Interviewer: The target is the DUF723 domain-containing protein from Formivibrio citricus.

Target sequence: MIFSIHGYRHCFQVAHPGSPVTVERYTRYREPVYLHCPIHGEVKASSAANVLLATHACPKCGEEASQATSYPSPENEGHKRRLSDSVLQRRMAKSSTPDCFDVHRDPSDPLFALFICPRHGPQKVRIGALVCGCVLCRKDRNQAKREAKQQMASSRTKIRK

Starting minibinder: SAIEEVMRRVRELIRAFEEGKKSMDEIMDEMMEEVPEIMKEMSDEELREASAELLRMSKSASPRSRKIIKFALLLMSYVLFEHHQ

Predicted complex (target, then binder):
Amino acid sequence: MIFSIHGYRHCFQVAHPGSPVTVERYTRYREPVYLHCPIHGEVKASSAANVLLATHACPKCGEEASQATSYPSPENEGHKRRLSDSVLQRRMAKSSTPDCFDVHRDPSDPLFALFICPRHGPQKVRIGALVCGCVLCRKDRNQAKREAKQQMASSRTKIRK
Amino acid sequence: SAIEEVMRRVRELIRAFEEGKKSMDEIMDEMMEEVPEIMKEMSDEELREASAELLRMSKSASPRSRKIIKFALLLMSYVLFEHHQ
Repeated sequence: MIFSIHGYRHCFQVAHPGSPVTVERYTRYREPVYLHCPIHGEVKASSAANVLLATHACPKCGEEASQATSYPSPENEGHKRRLSDSVLQRRMAKSSTPDCFDVHRDPSDPLFALFICPRHGPQKVRIGALVCGCVLCRKDRNQAKREAKQQMASSRTKIRK
Repeated sequence: SAIEEVMRRVRELIRAFEEGKKSMDEIMDEMMEEVPEIMKEMSDEELREASAELLRMSKSASPRSRKIIKFALLLMSYVLFEHHQ
């Protein structure tokens, strides 16, 4: 079965809800698709299927978003979408410390989130770093790994003698 | 059931992808050939139930395997759209 242009446009709206980007020309899901972006005008994407799977509907917008995240700016951090506390909690749940709780935006500092680590107590981190979880837990794990390697090396040396 | 058949096939394709036996293009081609035919026999309620199950599966999947699941969800949305034309 092959997506018609009407089926492709439906899937495009499902994949990119509310996007101002429109589909101008479509042939097959494996072939190029031609889009109209209000910012970039006509844009050719090399794979119509990949457009449906991409984070940004317009590939040029995606390229610019990648470049923008490489240049930290107080204005960009302050103008990012205001994420709900449930989004922040989901980010912590995907981190290396998913048992951290009471995750919410710092009401006095909107670039930061607050959470409670069961092992290290209250933490404050930039919202972009929330996916890394509790930094102190990471340091503890890294220290434990170094100590385990040292202990195993010492045991092997003694046994061989 | 048709839901179980779709879920079984999607899991098989994800495994084949993760084991390196099939490329993403091959998986998309097989999904386009097989999965809509199963879905066409499903009611709207069955399609919505299968979509919910795929979303649950997606939460535990690797980022690349999520693309396979997202493509299955888009095919279900397409079939549901076709039912209501």

Designer: All structures and binding effects here are computed estimates that only experiments could confirm.

Interviewer: What does E26Q do in the binder's second helix?

Designer: Predicted binding is essentially unchanged. Glu26 only grazes target Arg30, and glutamine does the same, so the charge seems to matter little here. The starting design remains the template, the best so far and the basis for the next mutant.

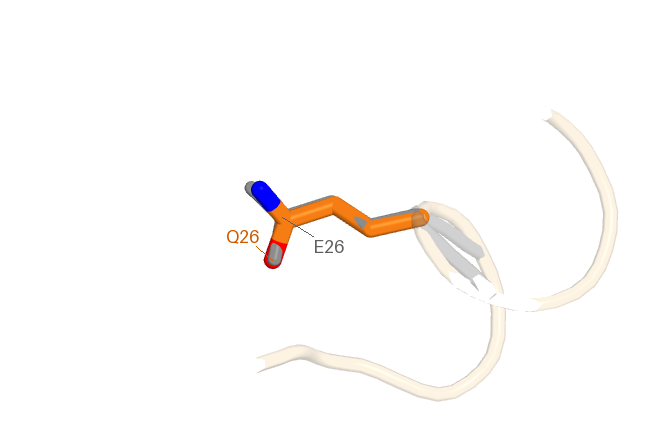
E26Q, with no target residue near enough to draw; close-ups show old side chains in gray, new ones in orange and target residues in blue. Only one of the repeated predictions is pictured each time, with dashes for its possible hydrogen bonds; a bond that most other predictions lack is treated as absent in the text.

Interviewer: And L74K, in the fourth helix?

Designer: It brings a large predicted loss and is dropped. Leu74 rests against target Cys11, Val14, Ala15 and Leu52, whereas the lysine mutant cannot be placed reliably on the target. That patch is nonpolar, and burying a charge there is probably costly.

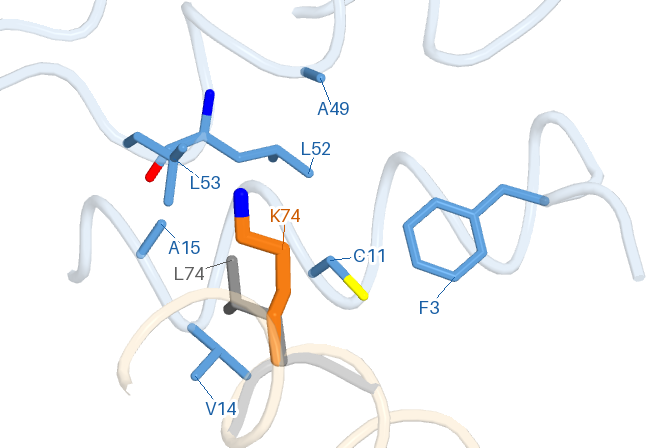
L74K laid onto the earlier pose, near target Cys11, Val14, Ala15 and Leu52.

Interviewer: What about K70L with Y78L?

Designer: The modelled interaction holds about steady, so the template stays. Leu70 keeps the lysine's contact with target Leu53 but gives up its hydrogen bond to the Leu52 backbone. Leu78 covers target Phe3 and Gly7, as the tyrosine does. Neither that bond nor the aromatic ring looks essential, although the edits could offset each other.

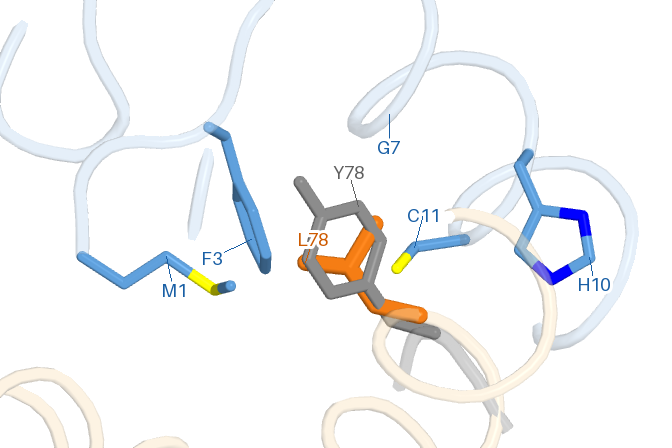
Y78L beside target Phe3, Gly7, His10 and Cys11.

Interviewer: How does the mutant with M28I and F71L fare?

Designer: It outperforms the template in silico and replaces it. Binder Met28 touches target Ala49, while Ile28 lies against Tyr29 and Leu53 instead. At binder position 71, phenylalanine leans on Leu53, but leucine hardly reaches it. Binder Asp25 also loses its close packing with target Arg30. Branched isoleucine may suit this hydrophobic surface, perhaps using room freed by the ring, but the two edits cannot be credited separately.

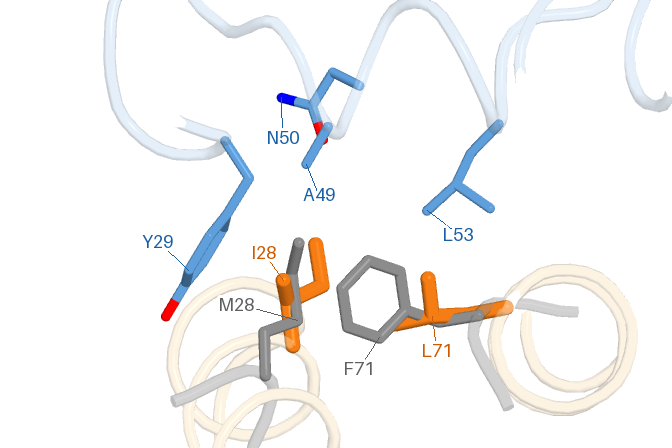
M28I and F71L with target Tyr29, Ala49, Asn50 and Leu53.

Interviewer: What happens with L75F and F81L?

Designer: The modelled interaction gets weaker, and neither is kept. Binder residue 75 meets target Phe3 before and after, and residue 81 likewise stays on His10, so the contacts don't explain the loss. A ring could crowd position 75, or leucine could cover the histidine less well.

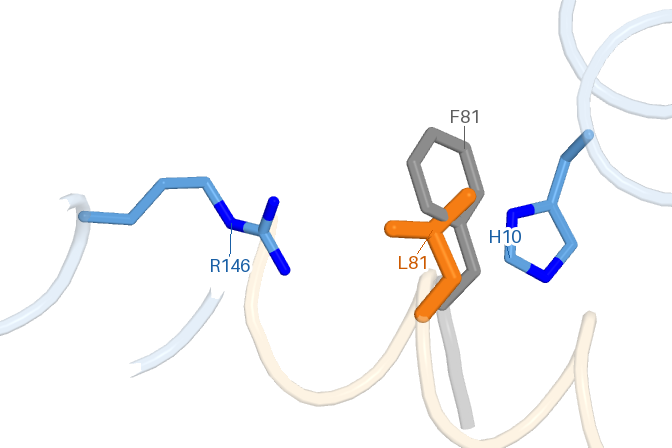
F81L with target His10 and Arg146.

Interviewer: Suppose the edits are M32Y and F81W.

Designer: Predicted binding comes out about level, leaving the template in place. Tyr32 retains the methionine's contacts with target Phe3 and Tyr29 and adds Ala49. Trp81 extends beyond target His10 to His6 and Gly7, and binder Asp25 nestles against Arg30 again. Touching more of the target does not guarantee a predicted gain.

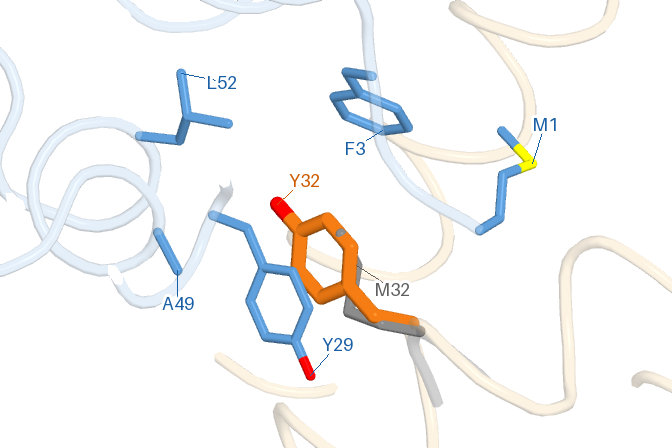
M32Y among target Phe3, Tyr29 and Ala49.

Interviewer: What comes of L71F with L74S?

Designer: This mutant underperforms badly in silico and is set aside. In the template, Leu71 skims target Leu53 and Leu74 sits on Val14, Ala15 and Leu52; the mutant has no dependable bound arrangement. Since the starting design tolerates Phe71, I suspect Ser74, which is too small and polar to cover that patch.

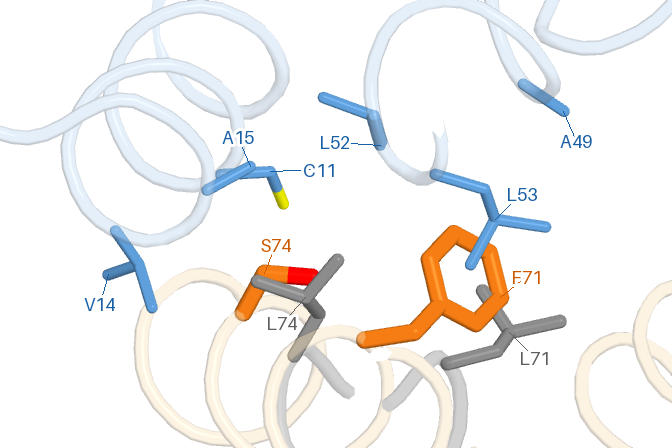
L74S and L71F near target Val14, Ala15, Leu52 and Leu53.

Interviewer: And I28M together with M32I?

Designer: The pair is predicted to weaken binding, so the template keeps Ile28 and Met32. Methionine at 28 holds on to target Leu53 but trades Tyr29 for Ala49. Isoleucine at 32 keeps Tyr29 and loses Phe3, possibly for lack of reach. Binder Lys70 also slips off target Ala15. Either edit could be responsible.

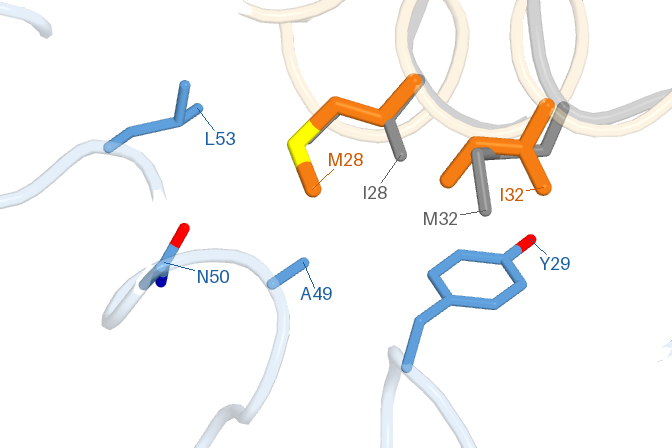
I28M and M32I beside target Tyr29, Ala49 and Leu53.

Interviewer: How about L74I with F81W?

Designer: That gives a predicted gain, and both edits enter the template. Ile74 stays on target Ala15 and Leu52 while exchanging Val14 for Cys11, and binder Ser77 picks up Val14. Trp81 spreads across target His6, Gly7 and His10, where phenylalanine meets only His10. Isoleucine preserves the nonpolar bulk, and the broad indole plausibly suits a helix face left open by glycine. F81W gives no net change alongside M32Y, though, so the gain here belongs to the pair.

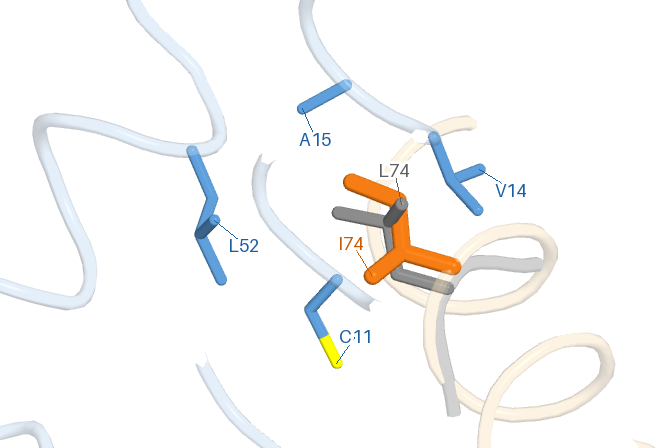
L74I with target Cys11, Val14, Ala15 and Leu52.

Interviewer: What is the result of I74F and Y78S?

Designer: They are predicted to weaken binding sharply and are discarded. The template's Ile74 fits against target Cys11, Ala15 and Leu52, with Tyr78 over Gly7 and Cys11. With both changed, no trustworthy placement emerges. Phenylalanine may be too bulky, while serine removes nonpolar cover that either tyrosine or leucine can supply at 78.

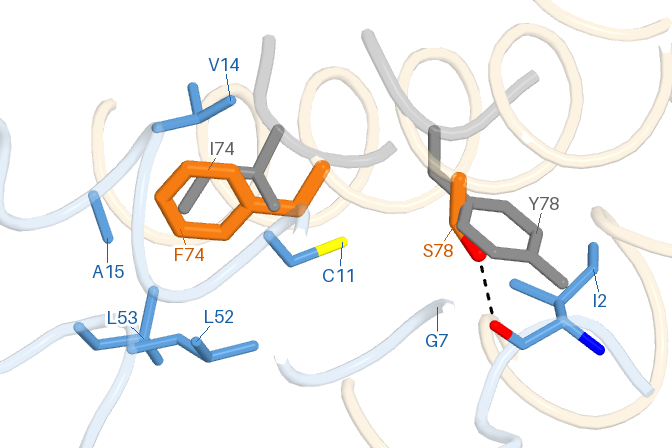
Y78S and I74F near target Gly7, Cys11, Ala15 and Leu52.

Interviewer: What does D29I do?

Designer: The modelled interaction gets much weaker, so Asp29 stays. This binder aspartate hydrogen-bonds to target Tyr29 and forms a salt bridge with Arg30, whereas isoleucine merely rests against the arginine. Binder Asp25 also loses its salt bridge and backbone hydrogen bond with Arg30, and Ile28 leaves target Tyr29. A new salt bridge from binder Glu33 to Arg30 does not compensate. Asp29 appears to organize this whole polar region.

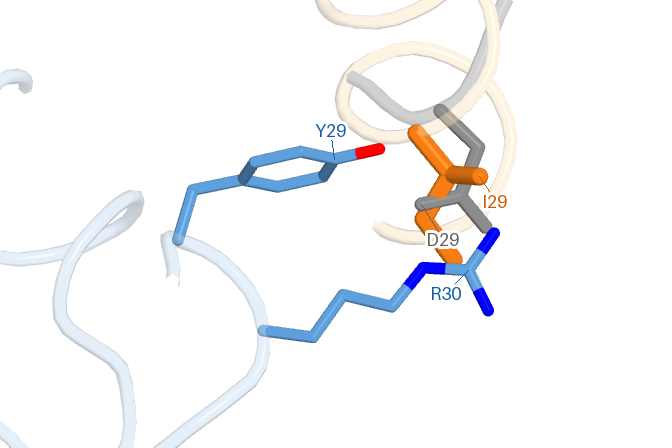
D29I with target Tyr29 and Arg30.

Interviewer: And P36G, also in the second helix?

Designer: It is predicted to strengthen binding, and this mutant becomes the template. Pro36 has no lasting target contact by this stage, and Gly36 only brushes target Met1. The new packing is elsewhere, with binder Ile28 reaching target Ala49 and binder Lys40 reaching Met1. Proline lacks the backbone NH that a helix uses for hydrogen bonding, so removing it may let this stretch settle against the target.

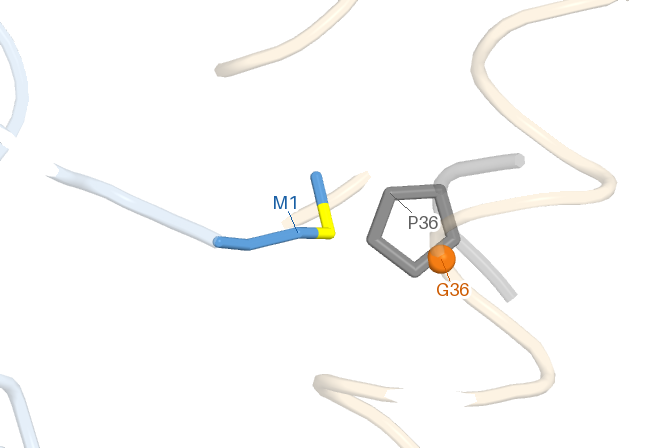
P36G next to target Met1.

Interviewer: What about I74M with L75M?

Designer: The predicted loss is large, and the template is retained. Met74 keeps target Ala15 and Leu52 but misses Cys11, while Met75 keeps Met1 but misses Ile2. Binder Met32 and Tyr78 lose Ile2 as well. Met32 does gain target Phe3, and both it and binder Glu37 form hydrogen bonds to the Met1 backbone, yet these fall short. Flexible methionines may fill these spaces less snugly than branched side chains.

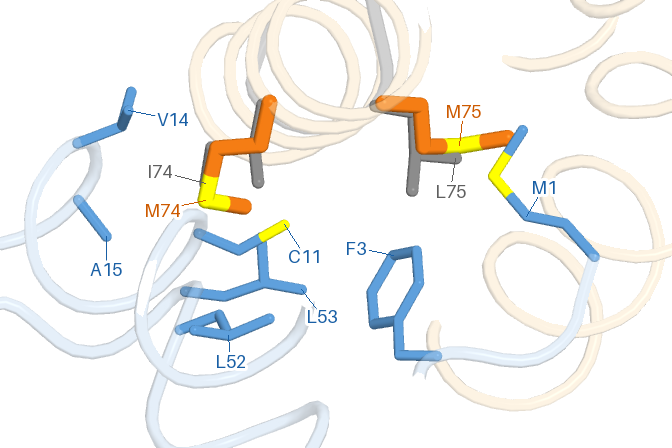
I74M and L75M among target Met1, Phe3, Cys11, Ala15 and Leu52.

Interviewer: And if I74M is paired with L75Y?

Designer: This mutant also falls far below the template in silico and is not kept. Met74 again lacks the contact with target Cys11. Tyr75 meets Phe3 in place of Met1 and Ile2, and the binder shifts on the target. The shared I74M is a natural suspect, but every mutant replacing Leu75 also underperforms, so the blame remains unresolved.

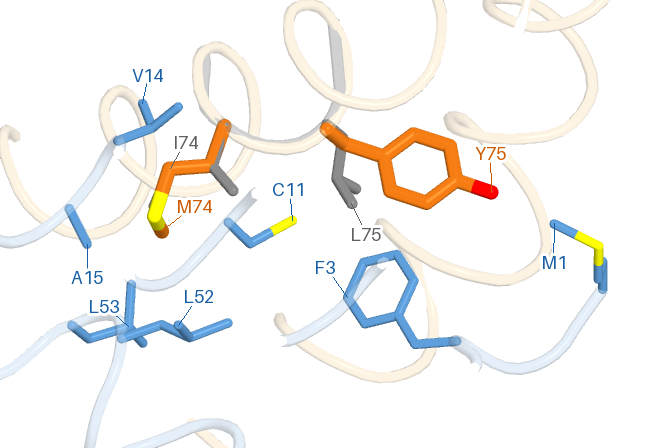
I74M and L75Y with target Met1, Phe3, Cys11, Ala15 and Leu52.

Interviewer: What does A2G do in the first helix?

Designer: It makes no appreciable predicted difference and is not adopted. Neither alanine nor glycine at this binder position makes sustained contact with the target.

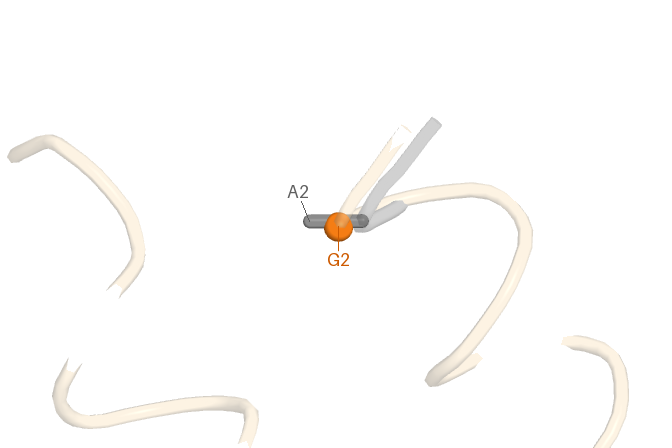
A2G, with no target residue close enough to be shown.

Interviewer: Which design is best overall?

Designer: The template carrying M28I, P36G, F71L, L74I and F81W. It far outperforms the starting design in silico, and its interface is predicted with confidence.

Its sequence: SAIEEVMRRVRELIRAFEEGKKSMDEIIDEMMEEVGEIMKEMSDEELREASAELLRMSKSASPRSRKIIKLALILMSYVLWEHHQ

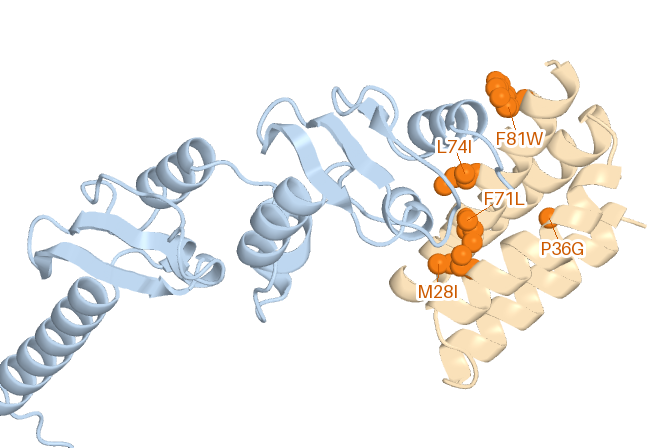
The whole final complex, with the target pale blue, the binder pale orange and side chains that differ from the start as orange spheres.

Interviewer: So what does this target want from a binder?

Designer: The predictions favor close nonpolar packing from the second and fourth helices, with an acidic edge. On the fourth, position 74 suits isoleucine or leucine against target Cys11, Ala15 and Leu52. Leu75 covers target Met1 and Ile2, and position 78 appears to need a sizeable hydrophobic side chain over Gly7 and Cys11. Ser77 hydrogen-bonds to target His10, with aromatic Trp81 alongside.

On the second helix, they favor Asp29, supported by Asp25, facing target Arg30. Ile28, paired with the fourth helix's Leu71, works against target Leu53, while Met32 covers Ile2 and Tyr29. Glycine is preferred to proline at 36.

The clearest things to avoid are lysine at 74 and a hydrophobic replacement for Asp29. Serine, phenylalanine or methionine at 74, serine at 78 and replacements for Leu75 also look risky, though those predicted losses all come from paired edits.